The site on this Rieske domain-containing protein poses a mixed chemical problem. Aromatic rings and small hydrophobic side chains, spread over strands and loops, sit beside charged groups and exposed backbone. A binder has to cover the greasy parts while compensating the polar ones for the water they lose.

The target sequence is: MAFVRVARGDDIPAGRGRLVEAGAHTLAVFNGGDGRFYAVSALCPHEDGPLADGWIEGDAVVCPWHGFDFDLATGQCRVADELSIGVFPTRVVNGIVEVDVSDQPQRC

The starting design, a 91-residue minibinder, is: PSNREIFEMARRYLERMLQVPKSHYSNFFEGMRFIARHHIKSERVLRKALKLLDKLEKMALKVESKKEFEELVEFMIEEVREFLEKHEGEQ

The predicted pose of the binder on its target:
């Protein structure tokens, strides 16, 4: 495991995301509104929409460009089986969001 | 997917447009065209679905207020429901 500090949790409004850099990765980190944070790919696999500018609906993140949604636990697109995004483990330590970027996207 | 599942996909997309600025509406209609192309197998039905989406997009781009748009979203949801019911079994 290789958790990297990426953002203060207080800087990310509930239900919204922030573009962050974690080591060599550029990711989108979302505030779930329940004390949990979610780290996913920065770009939607359909035409590279900026996921960090999207929002959370229930258990999914929504890309703001074309409205595609992805399961936060698995990264799977809900309207097309062939589309998916990376999901990365997160934690909060002393108010700081950390993301595990040790090798590859993980599923919950 | 079932007719109901396709409708629920479209409903979610129409409601999501309330979350984005007007400059993004055309992109959301492209997303709905993607859904139509992905799930509607009949070329005849698909062509009609794309024409419906073109009509709804033109209406959405003319709306000037958030309240007007909220009312339009409800109208668009009903138009899509009627379309899918009319073509049930052909898709």
């Amino acid at each position: 495991m290789a958790f990297v500090r990426v953002a203060r949790g207080d800087d990310i409004p509930a239900g919204r995301g922030r573009l962050v850099e974690a080591g060599a990765h550029t990711l989108a980190v979302f505030n779930g509104g329940d004390g949990r944070f979610y780290a996913v790919s920065a770009l939607c696999p359909h035409e590279d929409g900026p996921l960090a500018d999207g929002w959370i609906e229930g258990d999914a993140v929504v890309c703001p460009w074309h409205g595609f949604d992805f399961d936060l636990a698995t990264g799977q697109c809900r309207v097309a089986d062939e589309l998916s995004i990376g999901v990365f483990p997160t934690r909060v330590v002393n108010g700081i969001v950390e993301v595990d970027v040790s090798d590859q996207p993980q599923r919950c | 997917p079932s007719n109901r599942e396709i409708f629920e996909m479209a409903r979610r997309y129409l409601e999501r447009m309330l979350q984005v600025p007007k400059s993004h509406y055309s992109n959301f209609f492209e997303g709905m065209r993607f859904i139509a192309r992905h799930h509607i197998k009949s070329e005849r039905v698909l062509r009609k679905a794309l024409k419906l989406l073109d009509k709804l997009e033109k209406m959405a781009l003319k709306v000037e207020s958030k309240k007007e748009f909220e009312e339009l979203v409800e109208f668009m949801i009903e138009e899509v429901r009627e379309f899918l019911e009319k073509h049930e079994g052909e898709q």

All structures and outcomes here are computed, and none has been checked by experiment. Each step mutates the parent, meaning the best design so far.

## Step 1: F28H

F28, on the binder's second helix, rests against target H66 and G67. Does F28H lose affinity? Yes, predicted affinity falls, and the parent stays. The model gives no reliable pose, so contacts cannot explain why.

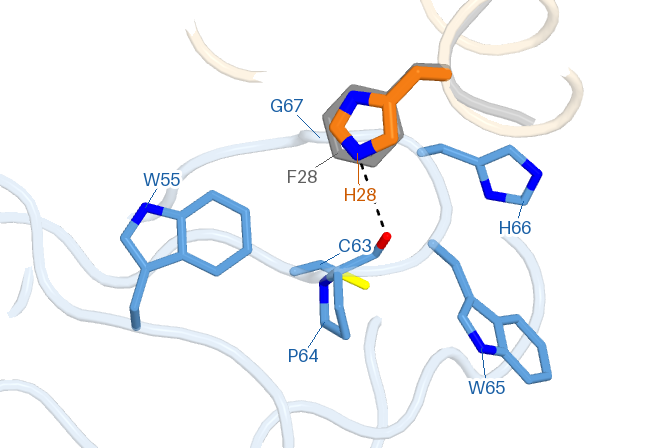
F28H near target P64, W65, H66 and G67, with the old side chain gray, the new one orange and target residues blue. Here and below, any dashes link polar atoms that lie close in one sampled model; only those that persist from model to model count as bonds in the text.

## Step 2: R16K

Binder R16, on the first helix, forms salt bridges with target E57 and D69, touches V62 and hydrogen-bonds to the G67 backbone. Would I regret ordering R16K? Probably, since predicted binding worsens. No dependable pose emerges, but lysine keeps the charge, suggesting that arginine's branched, hydrogen-bonding tip matters too.

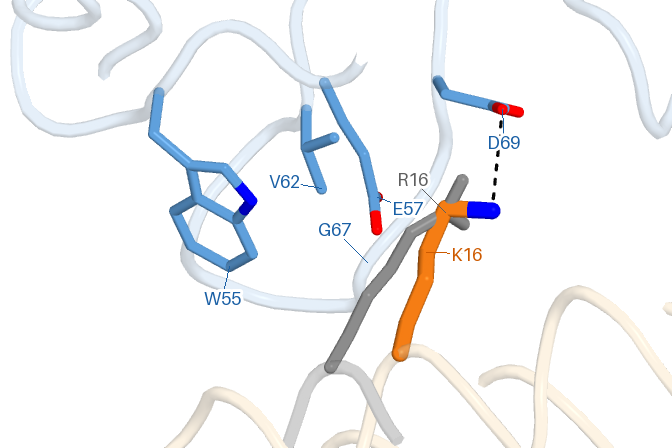
R16K beside target E57, V62, G67 and D69.

## Step 3: H24L and F28H

On the second helix, binder H24 grazes target P64, while F28 lies against H66 and G67. Does binding drop with H24L and F28H together? No, it climbs in the prediction, and this becomes the parent.

L24 packs against target W65, and H28 keeps the H66 contact while hydrogen-bonding to the P64 backbone. Since F28H alone hurts, H24L makes the difference, perhaps by seating the helix where histidine can form that bond. H24L alone is untested.

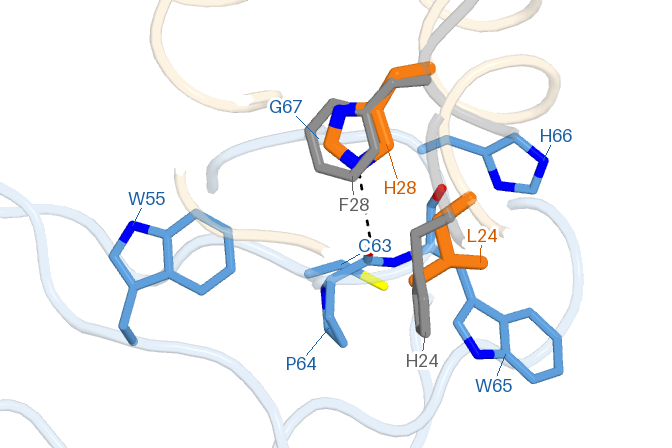
H24L and F28H around target P64, W65 and H66.

## Step 4: N27T and H39M

On the same helix, binder N27 touches target H66, and H39 hydrogen-bonds to the V79 backbone. Do N27T and H39M tighten or loosen the modelled complex? They loosen it.

T27 adds contact with target W65, but M39 only brushes V79. Losing the hydrogen bond is a plausible cause, though the mutations cannot be separated.

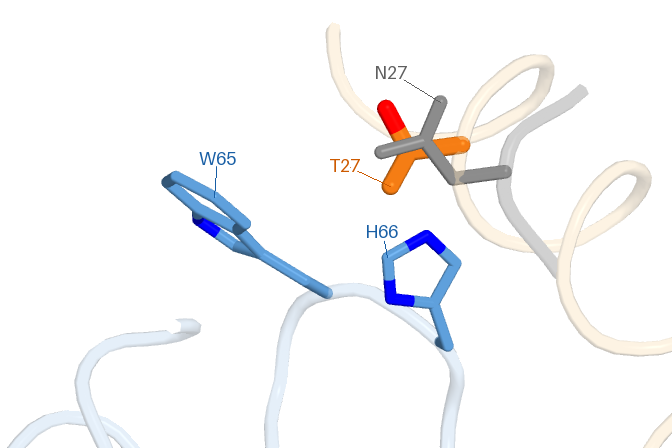
N27T next to target W65 and H66.

## Step 5: R16N and L24M

Binder R16 bridges target E57 and D69, and L24 leans on W65. What is the verdict on R16N with L24M? Strongly detrimental to predicted binding.

The model cannot place this binder confidently. A short, neutral asparagine cannot make those salt bridges, but the methionine may share the blame.

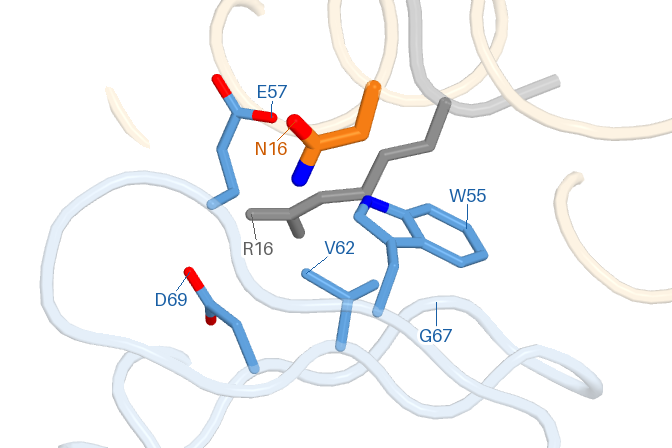
R16N facing target E57, V62 and D69.

## Step 6: Q19R

Binder Q19, late in the first helix, contacts target W55. Could Q19R improve affinity? No, predicted affinity drops, and glutamine stays.

R19 keeps W55 and gains a salt bridge to target E57, while binder R16 loses its packing against G67. The two arginines may be competing around E57.

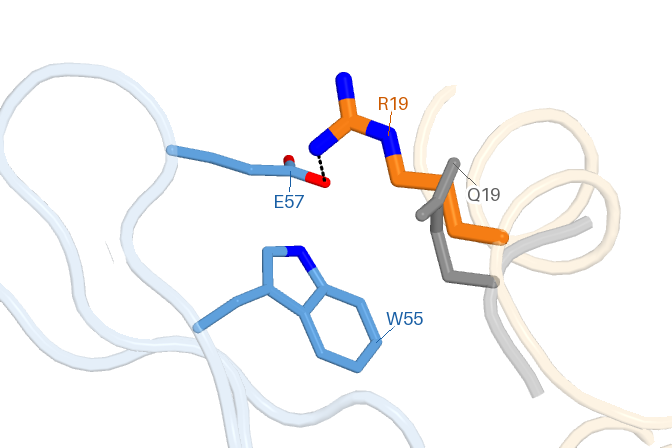
Q19R with target W55 and E57.

## Step 7: V20K and H28F

Binder V20, in the loop between the helices, touches target W55, and H28 bonds to the P64 backbone. Does combining V20K and H28F cost affinity? Yes, the predicted loss is large.

There is no trustworthy pose to inspect. Lysine brings charge to a hydrophobic contact and phenylalanine's ring cannot donate the hydrogen bond, so either could be responsible.

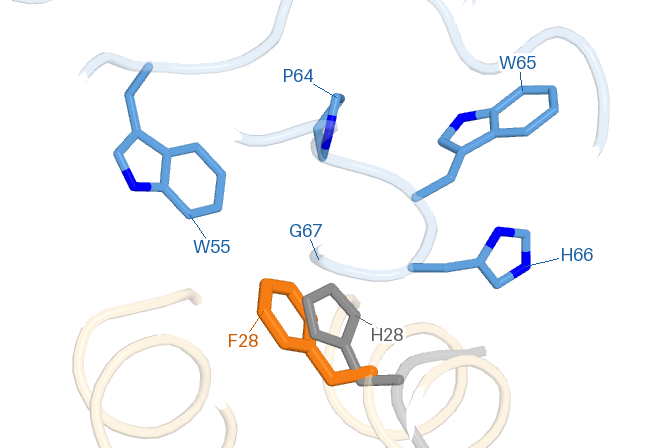
H28F near target P64, W65 and H66.

## Step 8: L24I

Binder L24 sits against target W65. Is L24I an order I'd regret? Very likely, as predicted binding gets much worse.

The binder's placement becomes uncertain. Isoleucine is similarly greasy but branches nearer the backbone, so shape or helix preference probably matters here.

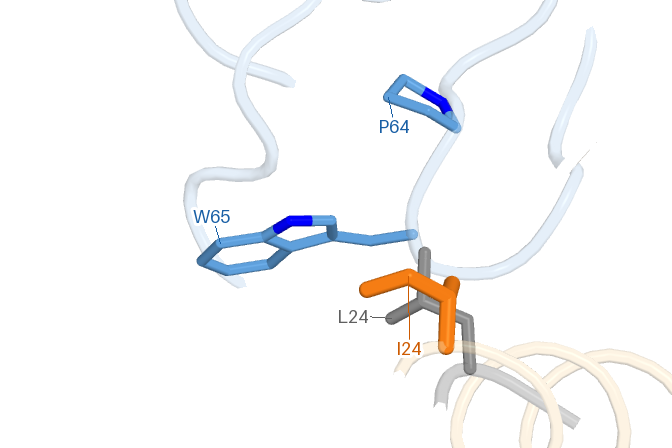
L24I beside target P64 and W65.

## Step 9: Y13F

Binder Y13, on the first helix, contacts target G67, F68 and V79 and hydrogen-bonds to the G67 backbone. Does binding drop with Y13F? No, predicted binding rises, and F13 is carried forward.

The ring keeps those packing partners without the bond. Perhaps the hydroxyl does not repay the cost of leaving water.

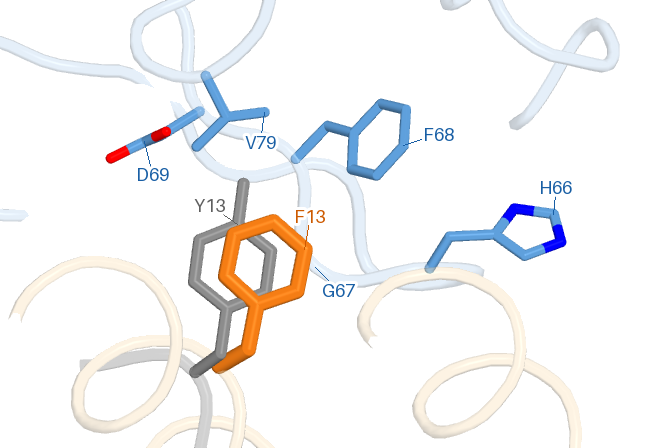
Y13F among target G67, F68 and V79.

## Step 10: Q19R

In this parent, binder Q19 still rests on target W55. Does Q19R tighten or loosen the modelled complex? It tightens it, and joins the parent.

R19 touches W55 but makes no bridge to E57, lying instead near the target's own R16. That like-charge approach does not explain a gain. Only Y13F distinguishes this variant from the one in step 6, so the effect appears to depend on context.

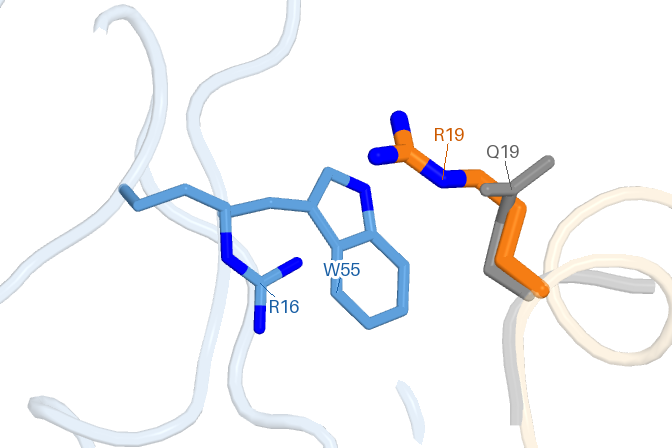
Q19R near target R16 and W55.

## Step 11: E30Y

Binder E30, on the second helix, scarcely reaches target H66. What's the verdict on E30Y? The prediction is heavily detrimental.

Y30 packs against target H46 and H66, but binder H38 loses contact with A80. The bulky ring may shift the helix, gaining contact in one place at a cost elsewhere.

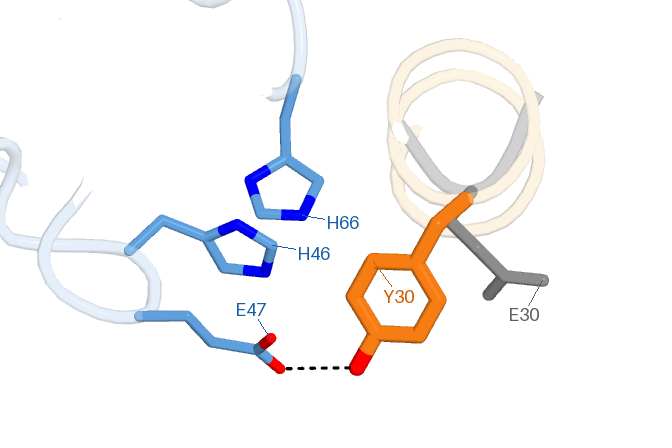
E30Y alongside target H46, E47 and H66.

## Step 12: H28L

Binder H28 touches target H66 and bonds to the P64 backbone. Would H28L improve affinity? No, computed affinity falls.

Leucine keeps H66 but loses the bond, and binder L24 comes away from W65. This supports the idea that L24 and H28 work together.

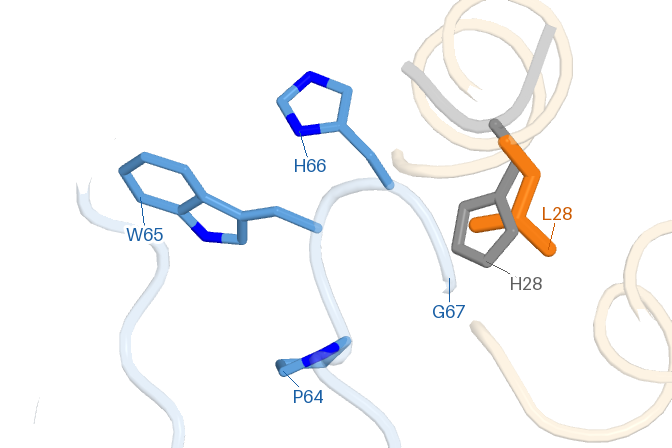
H28L by target P64, W65 and H66.

## Step 13: F13V

Binder F13 now spans target H66, G67, F68 and V79. Does F13V lose affinity? No, it gains predicted affinity and becomes the parent.

V13 touches only F68, but binder I35 now reaches that ring too, and N27 moves from target H66 to W65. A smaller side chain may let the second helix settle better.

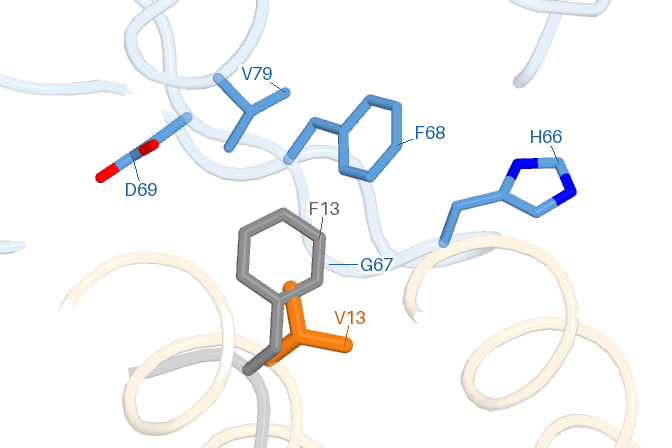
F13V facing target H66, G67, F68 and V79.

## Step 14: H38W

Binder H38, on the second helix, contacts target A80 and hydrogen-bonds to E82. Would I regret ordering H38W? Probably, because predicted binding weakens.

Tryptophan touches both residues but makes no hydrogen bond, and its extra surface apparently fails to compensate.

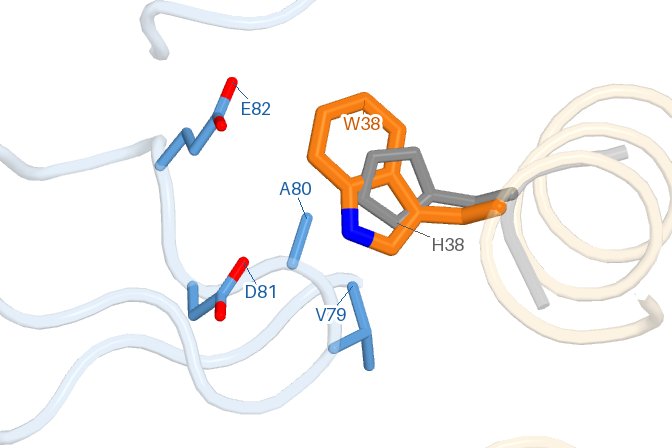
H38W next to target A80 and E82.

## Step 15: F34R

Binder F34, also on the second helix, nestles among target H46, F68 and A80. Does binding drop with F34R? Yes, predicted binding falls sharply.

R34 keeps F68 and forms a salt bridge with E82, but binder V13 and I35 lose F68, and H38 loses A80. The charge likely disrupts a shared hydrophobic cluster.

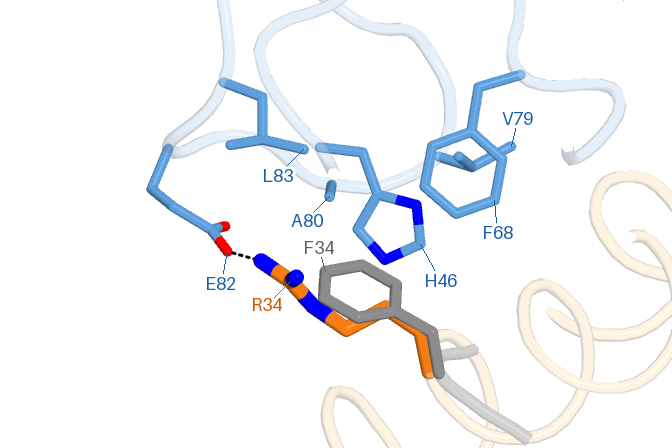
F34R among target H46, F68, A80 and E82.

## Step 16: L14I

Binder L14, on the first helix, has no consistent target contact. Does L14I tighten or loosen the modelled complex? Neither: it is about the same, and the parent stays. I14 also lacks a lasting contact, which probably explains the indifference.

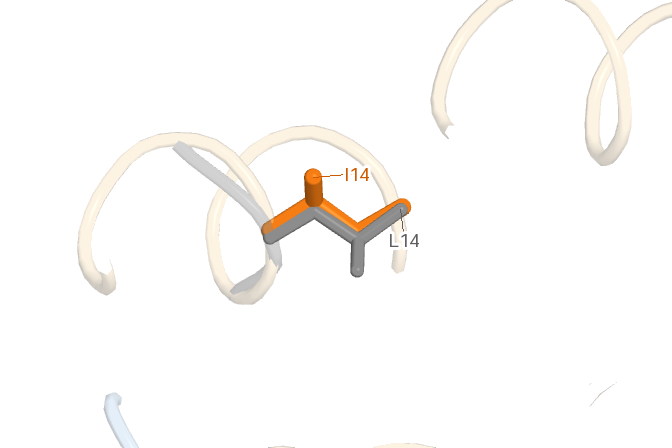
L14I, with no target residue close enough to draw.

## What this target wants

The best design comes from step 13 and carries Y13V, Q19R, H24L and F28H. Its interface is confidently modelled, and its predicted binding is far better than the starting design's.

Its sequence is: PSNREIFEMARRVLERMLRVPKSLYSNHFEGMRFIARHHIKSERVLRKALKLLDKLEKMALKVESKKEFEELVEFMIEEVREFLEKHEGEQ

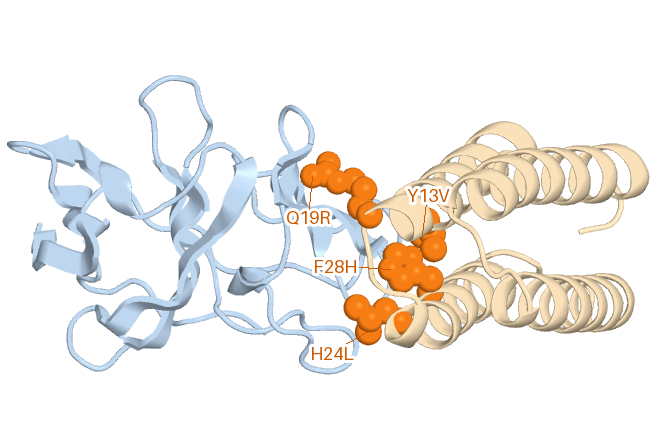
The final complex, with the target pale blue, the binder pale orange and side chains that differ from the start as orange spheres.

On the binder's first helix, the predictions favor arginine at 16, reaching target E57, D69 and the G67 backbone. Position 13 does best with a small hydrophobic side chain against F68. Binder R19 and the loop residue V20 cover target W55, although arginine at 19 helps only after Y13 is replaced.

On the second helix, they favor leucine at 24 against target W65, paired with histidine at 28 bonding to the P64 backbone. Phenylalanine at 34 fits among H46, F68 and A80. Histidines at 38 and 39 supply hydrogen bonds to E82 and the V79 backbone, with weaker evidence for 39.

The predictions argue against lysine at 16, isoleucine at 24, tyrosine at 30, arginine at 34, and trading those histidine bonds for greasy contact. An added salt bridge or a larger ring can be a poor bargain when neighboring residues lose their packing.